The starting design is an 84-residue helical minibinder, and its target is a lipocalin-like protein from Hymenobacter. The binder lays its third helix against the target's strands, with the fourth helix alongside, while the first two reach the target's loops.

Target sequence: MQRVRLFWLVCLALSLSAGCKKEKTDSKAALLLDKNWQVQAISITSTGAQAGTVDGYALLQPCEKDNYLRFSADKTLEQNEGANRCADKPQQSKGSWDVHPDYTTISLQLPEYSRVAAVQMDIVTLEESRLVLKSTVVQPDQTVVTLTTFGVQ

Starting binder sequence: QDLAEFFEEDLFERLASMSFDFAILFLIQFFGENADGDDFRELFRAYIEFRRSGGRDPEARRRFERLLRRFRRRYERRERRERQ

Every structure here, and every gain or loss in binding, comes from computation and has not been checked by experiment. Each candidate is made from the best design so far, the current lead, and compared with it.

We begin with Ile28Met, in the binder's third helix, where isoleucine rests on the target's Val137 and Val144. Predicted affinity rises, and this becomes the current lead. Methionine keeps those partners and adds the target's Ser135, Thr136, Val145 and Thr146. A longer, flexible, nonpolar chain probably spreads across these strands more easily than a branched one.

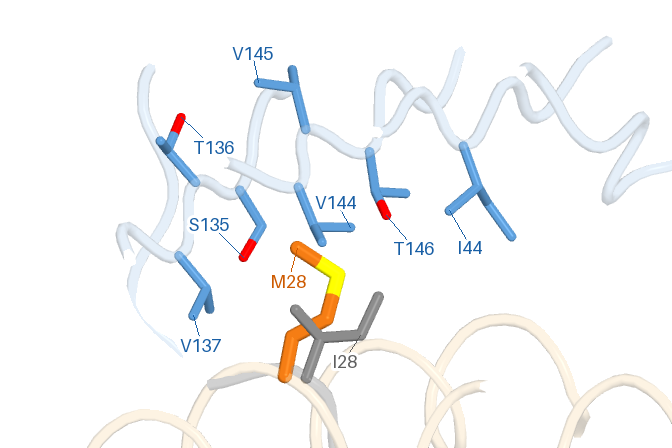
Ile28Met, with the old side chain in gray, the new one in orange and target residues, including Ser135, Val137 and Val144, in blue. Only one of the repeated predictions is pictured each time, with dashes for its possible hydrogen bonds; the text goes by what most predictions agree on, which may be fewer bonds.

Next comes Phe22Trp, earlier in that helix, where phenylalanine lies against the target's Leu69, Leu108 and Leu110. By the score the two designs are about level, so the change is not kept. Tryptophan gives up Leu69, reaches the target's Leu77, Tyr113 and Val119, and hydrogen-bonds to its Gln79. Neighbouring binder Ser19 loses hydrogen bonds, which may cancel the gain.

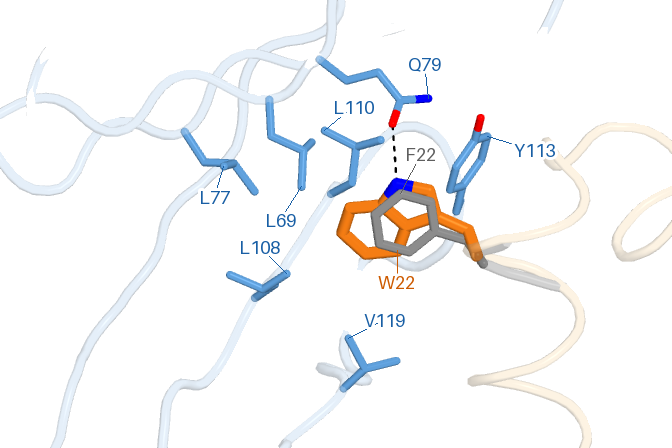
Phe22Trp among target residues including Leu69, Gln79, Leu108 and Tyr113.

Phe26Trp/Phe40Arg/Phe44Leu changes three aromatic residues. Binder Phe26 touches the target's Tyr113. On the fourth helix, Phe40 covers the target's Val137, Gln139 and Val144, and Phe44 meets its Ile44 and Val144. This candidate is a far poorer predicted binder. Trp26 shifts to the target's Val116 and Val119, Arg40 retains only Gln139, and Leu44 has no lasting contact. Uncovering that nonpolar patch is a likely cause, though we cannot separate the three changes.

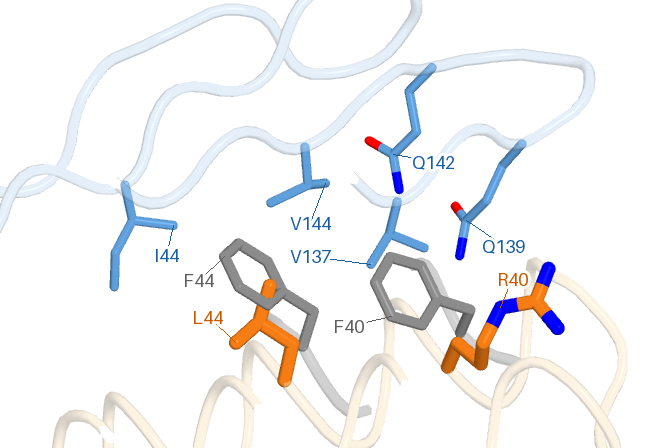
Phe40Arg and Phe44Leu near the target's Ile44, Val137, Gln139 and Val144.

Met18Phe alters the loop before the third helix, where methionine leans on the target's Glu112 and Tyr113. Predicted affinity falls. The ring has the same partners, so its own contacts do not explain the result. Binder Phe20 and Met28 both lose some packing, which may mean the rigid ring nudges the helix out of place.

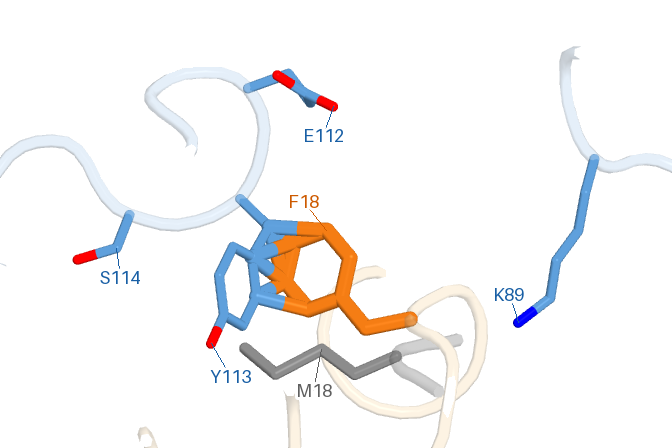
Met18Phe beside the target's Lys89, Glu112, Tyr113 and Ser114.

Now take Phe20Leu, at the start of the third helix. The phenylalanine sits among the target's Ile42, Ile44, Gly56, Leu59 and Leu60, and its backbone hydrogen-bonds to the target's Glu64. The result is far inferior by the score. Leucine holds on to Leu59, Leu60 and the backbone bond, but no longer reaches Ile42, Ile44 or Gly56. Being hydrophobic is apparently not enough in a pocket that the phenyl ring spans from side to side.

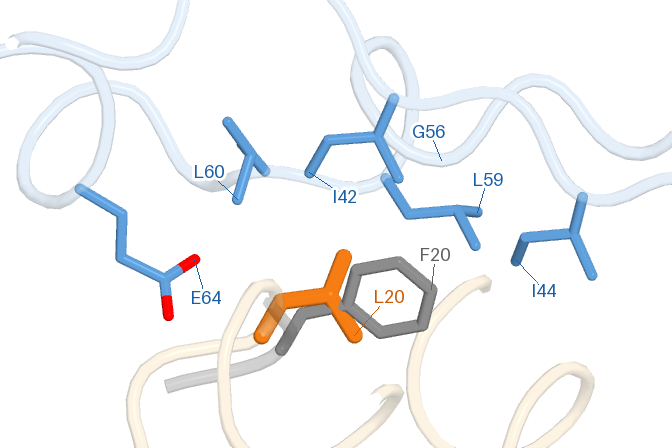
Phe20Leu with the target's Ile42, Ile44, Gly56, Leu59, Leu60 and Glu64.

In Asp21Phe/Phe22Trp/Gly37Ser, the tryptophan returns with company. Binder Asp21 only grazes the target's Val39, Ile42 and Leu60, Phe22 lies on the leucines we saw earlier, and Gly37, in the fourth helix, brushes the target's Gln139 and Pro140. This is a better predicted binder, and all three changes join Met28 in the current lead.

Phe21 nestles against the target's Leu108, Met121, Thr148 and Phe150. Trp22 again bonds to the target's Gln79 and reaches its Tyr113 and Val119, while Ser37 settles on Pro140. Replacing a charge with a ring in such nonpolar surroundings is a plausible source of the gain, especially as tryptophan alone made little difference, but Phe21 is not tested by itself.

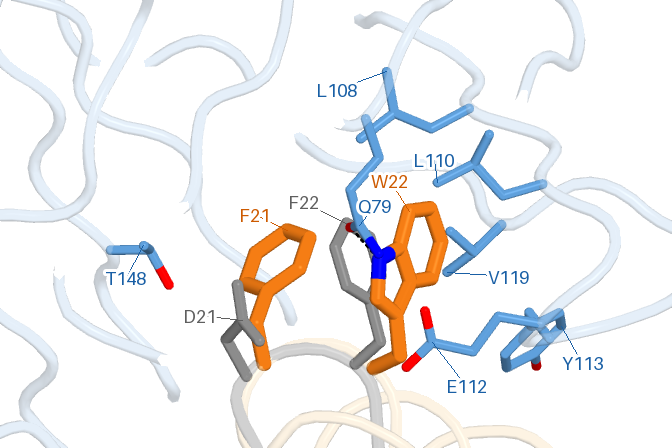
Asp21Phe and Phe22Trp with target residues including Gln79, Leu108, Tyr113 and Thr148.

Consider Gly32Thr/Phe44Trp/Arg52Leu. The backbone of binder Gly32 hydrogen-bonds to the target's Gln139, Phe44 contacts the target's Ile44 and Val144, and Arg52 lies along its Leu59. Predicted affinity falls sharply. Trp44 and Leu52 keep the old partners, whereas Thr32 trades the backbone bond for contact with the target's Val137. A branched residue at the helix end, or the larger ring, could crowd the fit, but the contacts do not settle the cause.

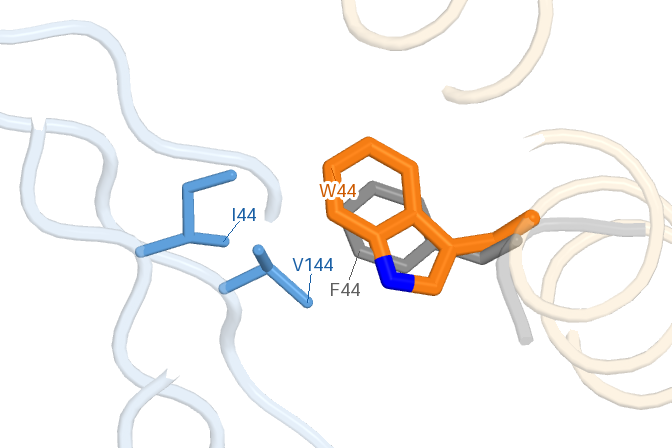
Phe44Trp next to the target's Ile44 and Val144.

Arg41Tyr replaces a fourth-helix arginine that touches the target's Gln50 and forms a salt bridge with its Asp141. By the score, this candidate is inferior. Tyrosine hydrogen-bonds to Gln50 and reaches the target's Gln142, but a neutral ring cannot make the salt bridge. That charge pair seems to be worth more than the new contacts.

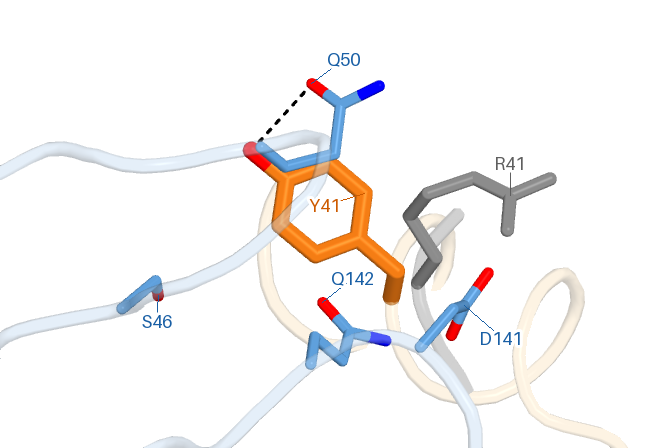
Arg41Tyr near the target's Ser46, Gln50, Asp141 and Gln142.

Leu25Gln takes us to the middle of the third helix, where leucine meets the target's Val119 and Met121. Predicted affinity hardly moves, and the current lead stays. Glutamine preserves both contacts and adds hydrogen bonds to the target's Ser135 and Thr146. Those bonds may just repay the cost of taking an amide out of water.

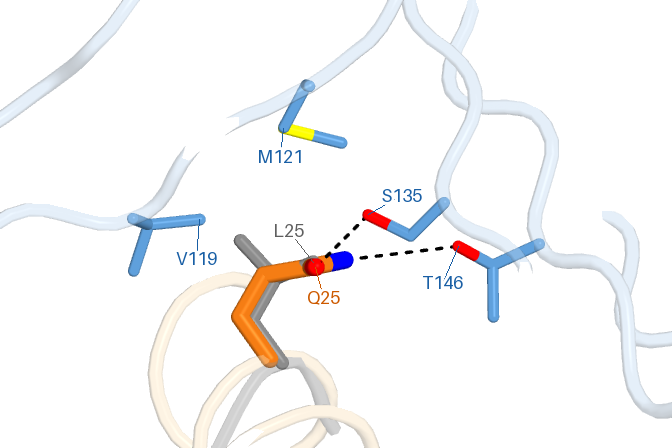
Leu25Gln with the target's Val119, Met121, Ser135 and Thr146.

With Phe30Glu/Asp36Ser/Phe50Leu, neither binder phenylalanine has a stable contact with the target, and Asp36, in a binder loop, only skims the target's Gln139. We get a poorer predicted binder. Glu30 comes just within reach of the target's Ala117, Ser36 still skims Gln139, and Leu50 stays clear. These contacts explain little; perhaps the rings support the binder's own fold.

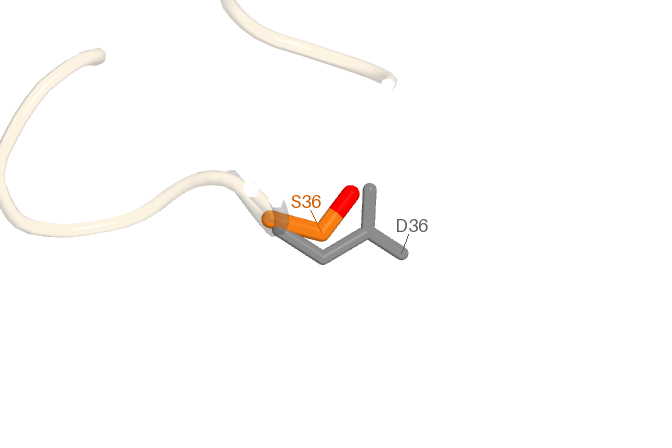
Asp36Ser, with no target residue close enough to be drawn.

Ser19Glu/Phe20Met/Phe26Met comes next. Binder Ser19 touches the target's Glu64 and hydrogen-bonds to its Glu112, Phe20 occupies its pocket, and Phe26 rests on the target's Tyr113. Here predicted affinity falls. Glu19 bonds to the target's Asn67 and Tyr113 but sits near the like charge of its Glu81. Met20 misses the pocket's Ile42 and Ile44, and Met26 moves to the target's Val119. Repulsion and a less complete fit may both contribute.

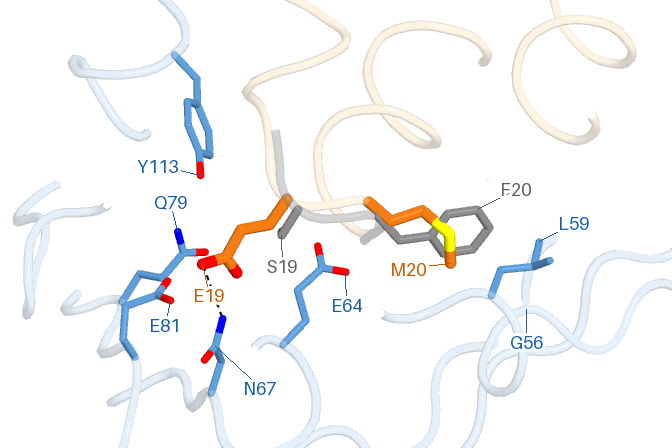
Ser19Glu and Phe20Met with target residues including Leu59, Glu64, Asn67 and Glu81.

In Glu8Tyr/Leu25Val/Met28Tyr, the first-helix glutamate pairs with the target's Arg115, the leucine meets its Val119 and Met121, and the methionine spans the strands around its Val137 and Val144. The candidate proves inferior by the score. Tyr8 loses hold of the target, while Val25 keeps its partners. Tyr28 hydrogen-bonds to the target's Thr146 but leaves its Thr136 and Val145. Binder Glu5 also loses its salt bridge to Arg115, so lost charge pairing may matter as much as the stiffer residue at 28.

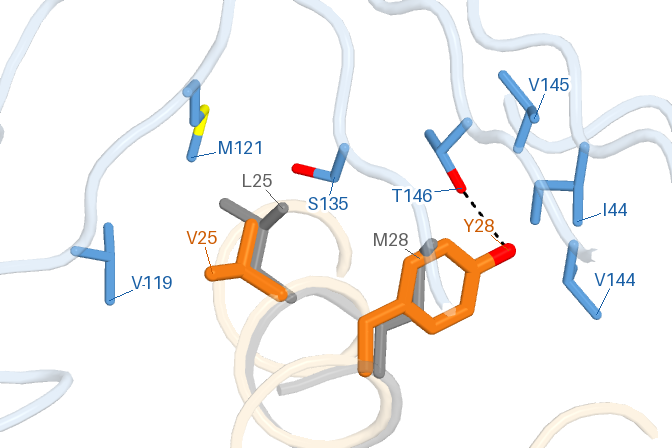
Leu25Val and Met28Tyr against target residues including Val119, Met121, Ser135 and Thr146.

Glu8Tyr/Phe20Tyr/Met28His changes the same salt-bridging glutamate and strand-spanning methionine, along with the phenylalanine in the pocket. Predicted affinity falls a long way. Tyr8 again finds no steady partner, Tyr20 loses the target's Ile44, and His28 keeps most of the strand contacts while bonding to the target's Ser135 and Thr146. Burying polar groups at both 20 and 28 may cost more than those bonds return.

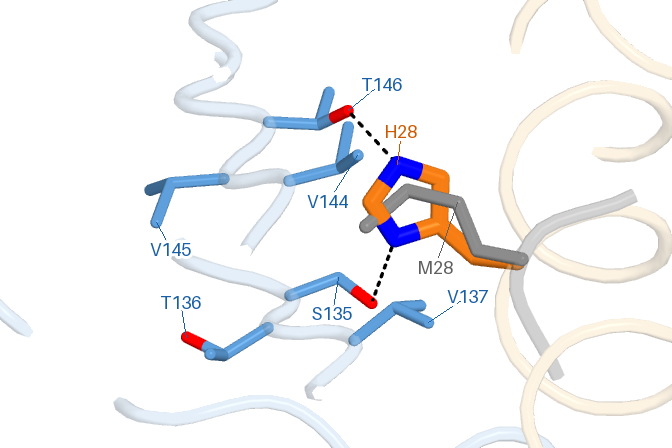
Met28His over target residues including Ser135, Val137, Val144 and Thr146.

Gly55Leu adds a side chain in the loop after the fourth helix, where glycine makes no regular contact with the target. It is about as good a predicted binder as the current lead, and is not carried forward. Leucine reaches the target's Gln61, but a touch on a polar residue at the rim probably adds little.

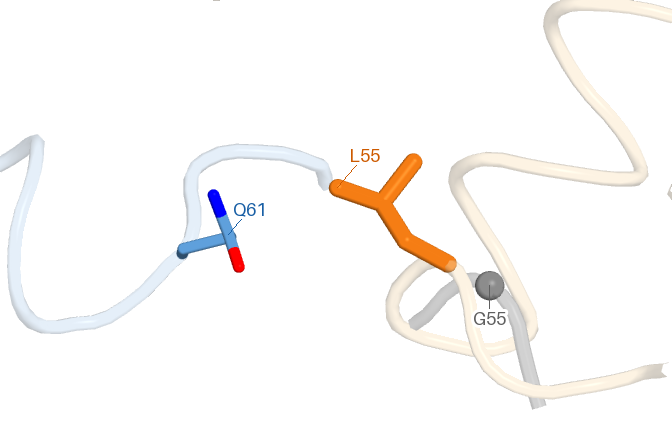
Gly55Leu beside the target's Gln61.

Now look at Phe21Met/Trp22Asn/Arg41Glu. The two binder rings lie among the target's Leu108, Leu110, Met121, Phe150 and their neighbours, and the arginine pairs with its Asp141. This one is a poorer predicted binder. Met21 touches only the target's Leu69 and Phe150. Asn22 makes hydrogen bonds, including to the target's Gln79, but loses its Leu108 and Val119, and Glu41 forfeits the salt bridge. Reduced nonpolar packing and the reversed charge are both reasonable suspects.

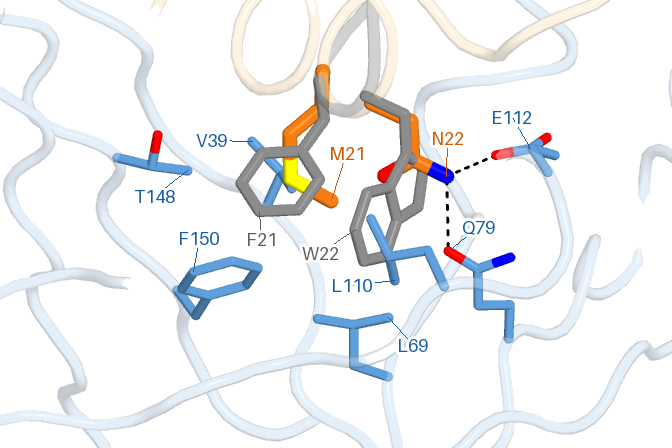
Phe21Met and Trp22Asn with target residues including Leu69, Gln79, Leu110 and Phe150.

Phe40Asp changes just the fourth-helix ring that covers the target's Val137, Gln139 and Val144. Predicted affinity falls. Aspartate makes no persistent contact, presumably because a short, charged side chain offers little to a pair of valines.

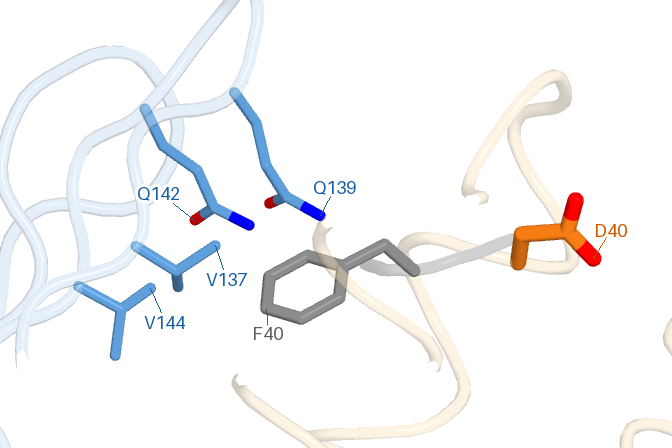
Phe40Asp near the target's Val137, Gln139, Gln142 and Val144.

Phe6Leu/Ser17Arg/Ile24Ser involves three binder helices. Phe6 touches the target's Ser114, the backbone of Ser17 bonds to its Lys89, and Ile24 contacts its Ile44 and Thr146. The score is essentially unchanged, and we keep the current lead. Leu6 makes only a glancing contact and Ser24 no steady one, while Arg17 retains the backbone bond and adds one to the backbone of the target's Glu112. Either the lost packing matters little or the changes offset one another.

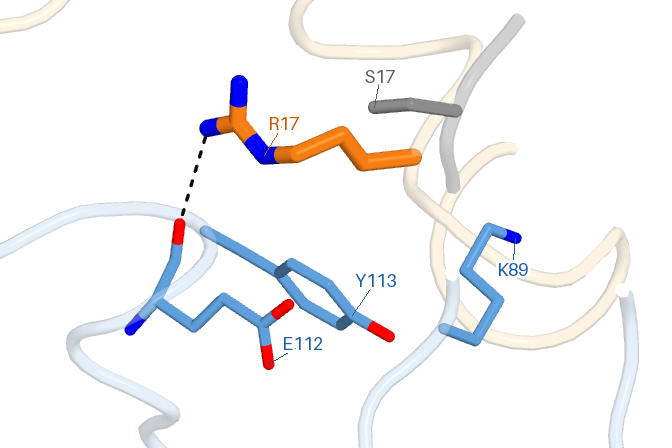
Ser17Arg with the target's Lys89, Glu112 and Tyr113.

Glu33Gln removes a charge at the end of the third helix, from a residue with no consistent partner on the target. Predicted affinity holds about steady, so the change is left behind. Glutamine finds no partner either, which suggests this charge has little part in the interface.

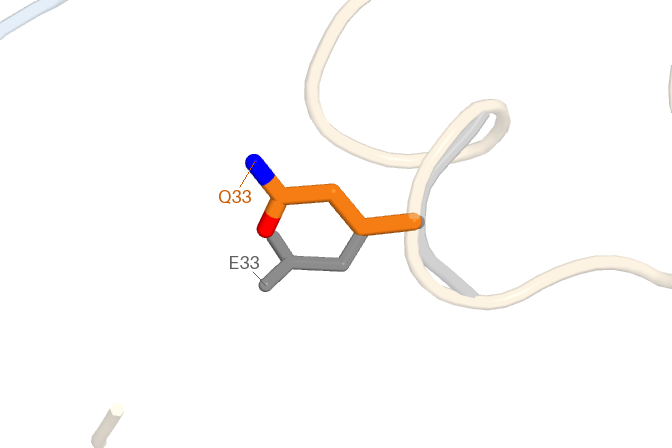
Glu33Gln, with no target residue near enough to appear.

Glu5Ile/Phe20Thr/Arg51Tyr changes the pocket phenylalanine and two charged residues. Binder Glu5 hydrogen-bonds to the target's Ser114 and pairs with its Arg115, while Arg51 bonds to the backbone of the target's Leu59 and pairs with its Glu64. This candidate is inferior by the score. Ile5 moves to the target's Val116, and Tyr51 scarcely reaches Leu59. Thr20 adds a hydrogen bond to Glu64 but loses the pocket's Ile42, Ile44 and Gly56. Lost salt bridges and packing probably both count, though the contacts do not explain why the fall is smaller than with Phe20Leu alone.

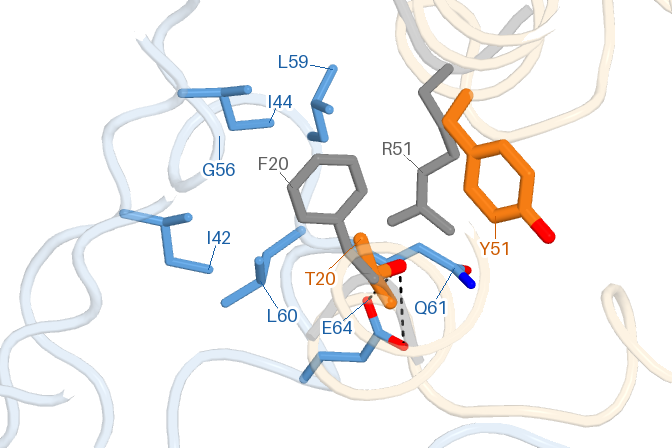
Phe20Thr and Arg51Tyr with target residues including Ile42, Leu59, Leu60 and Glu64.

The best design overall therefore carries Asp21Phe/Phe22Trp/Ile28Met/Gly37Ser. It is a far better predicted binder than the starting design, and its interface is modelled with confidence.

Final binder sequence: QDLAEFFEEDLFERLASMSFFWAILFLMQFFGENADSDDFRELFRAYIEFRRSGGRDPEARRRFERLLRRFRRRYERRERRERQ

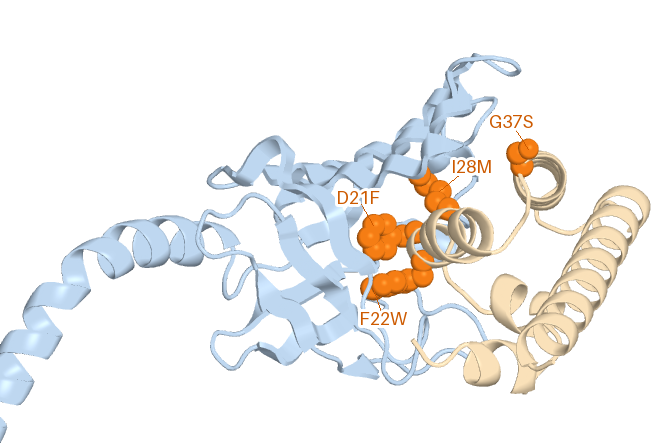
The whole final complex, with the target in pale blue, the binder in pale orange and the side chains that differ from the start as orange spheres.

So what does this target want? The predictions favor a largely nonpolar face on the binder's third helix. The clearest cases are phenylalanine at 20, reaching across to the target's Ile42 and Ile44, and flexible methionine at 28, lying over its strands. Phenylalanine at 21, tryptophan at 22 and serine at 37 are favored as a set. On the fourth helix, the predictions favor phenylalanine at 40, over the target's valines, and arginine at 41, opposite its Asp141. Evidence from combined changes also suggests keeping binder Gly32 and Phe44, and the salt bridges made by Glu5, Glu8 and Arg51.

The predictions go against shrinking the ring at 20, putting a charge at 40 or placing phenylalanine at 18, and, less certainly, against polar rings at 28 or an acid at 19. Glutamine at 25 or 33 and leucine at 55 are tolerated without clear gain. Extra hydrogen bonds do not reliably raise predicted affinity here, so they are a poor reason to give up close nonpolar packing or an existing charge pair.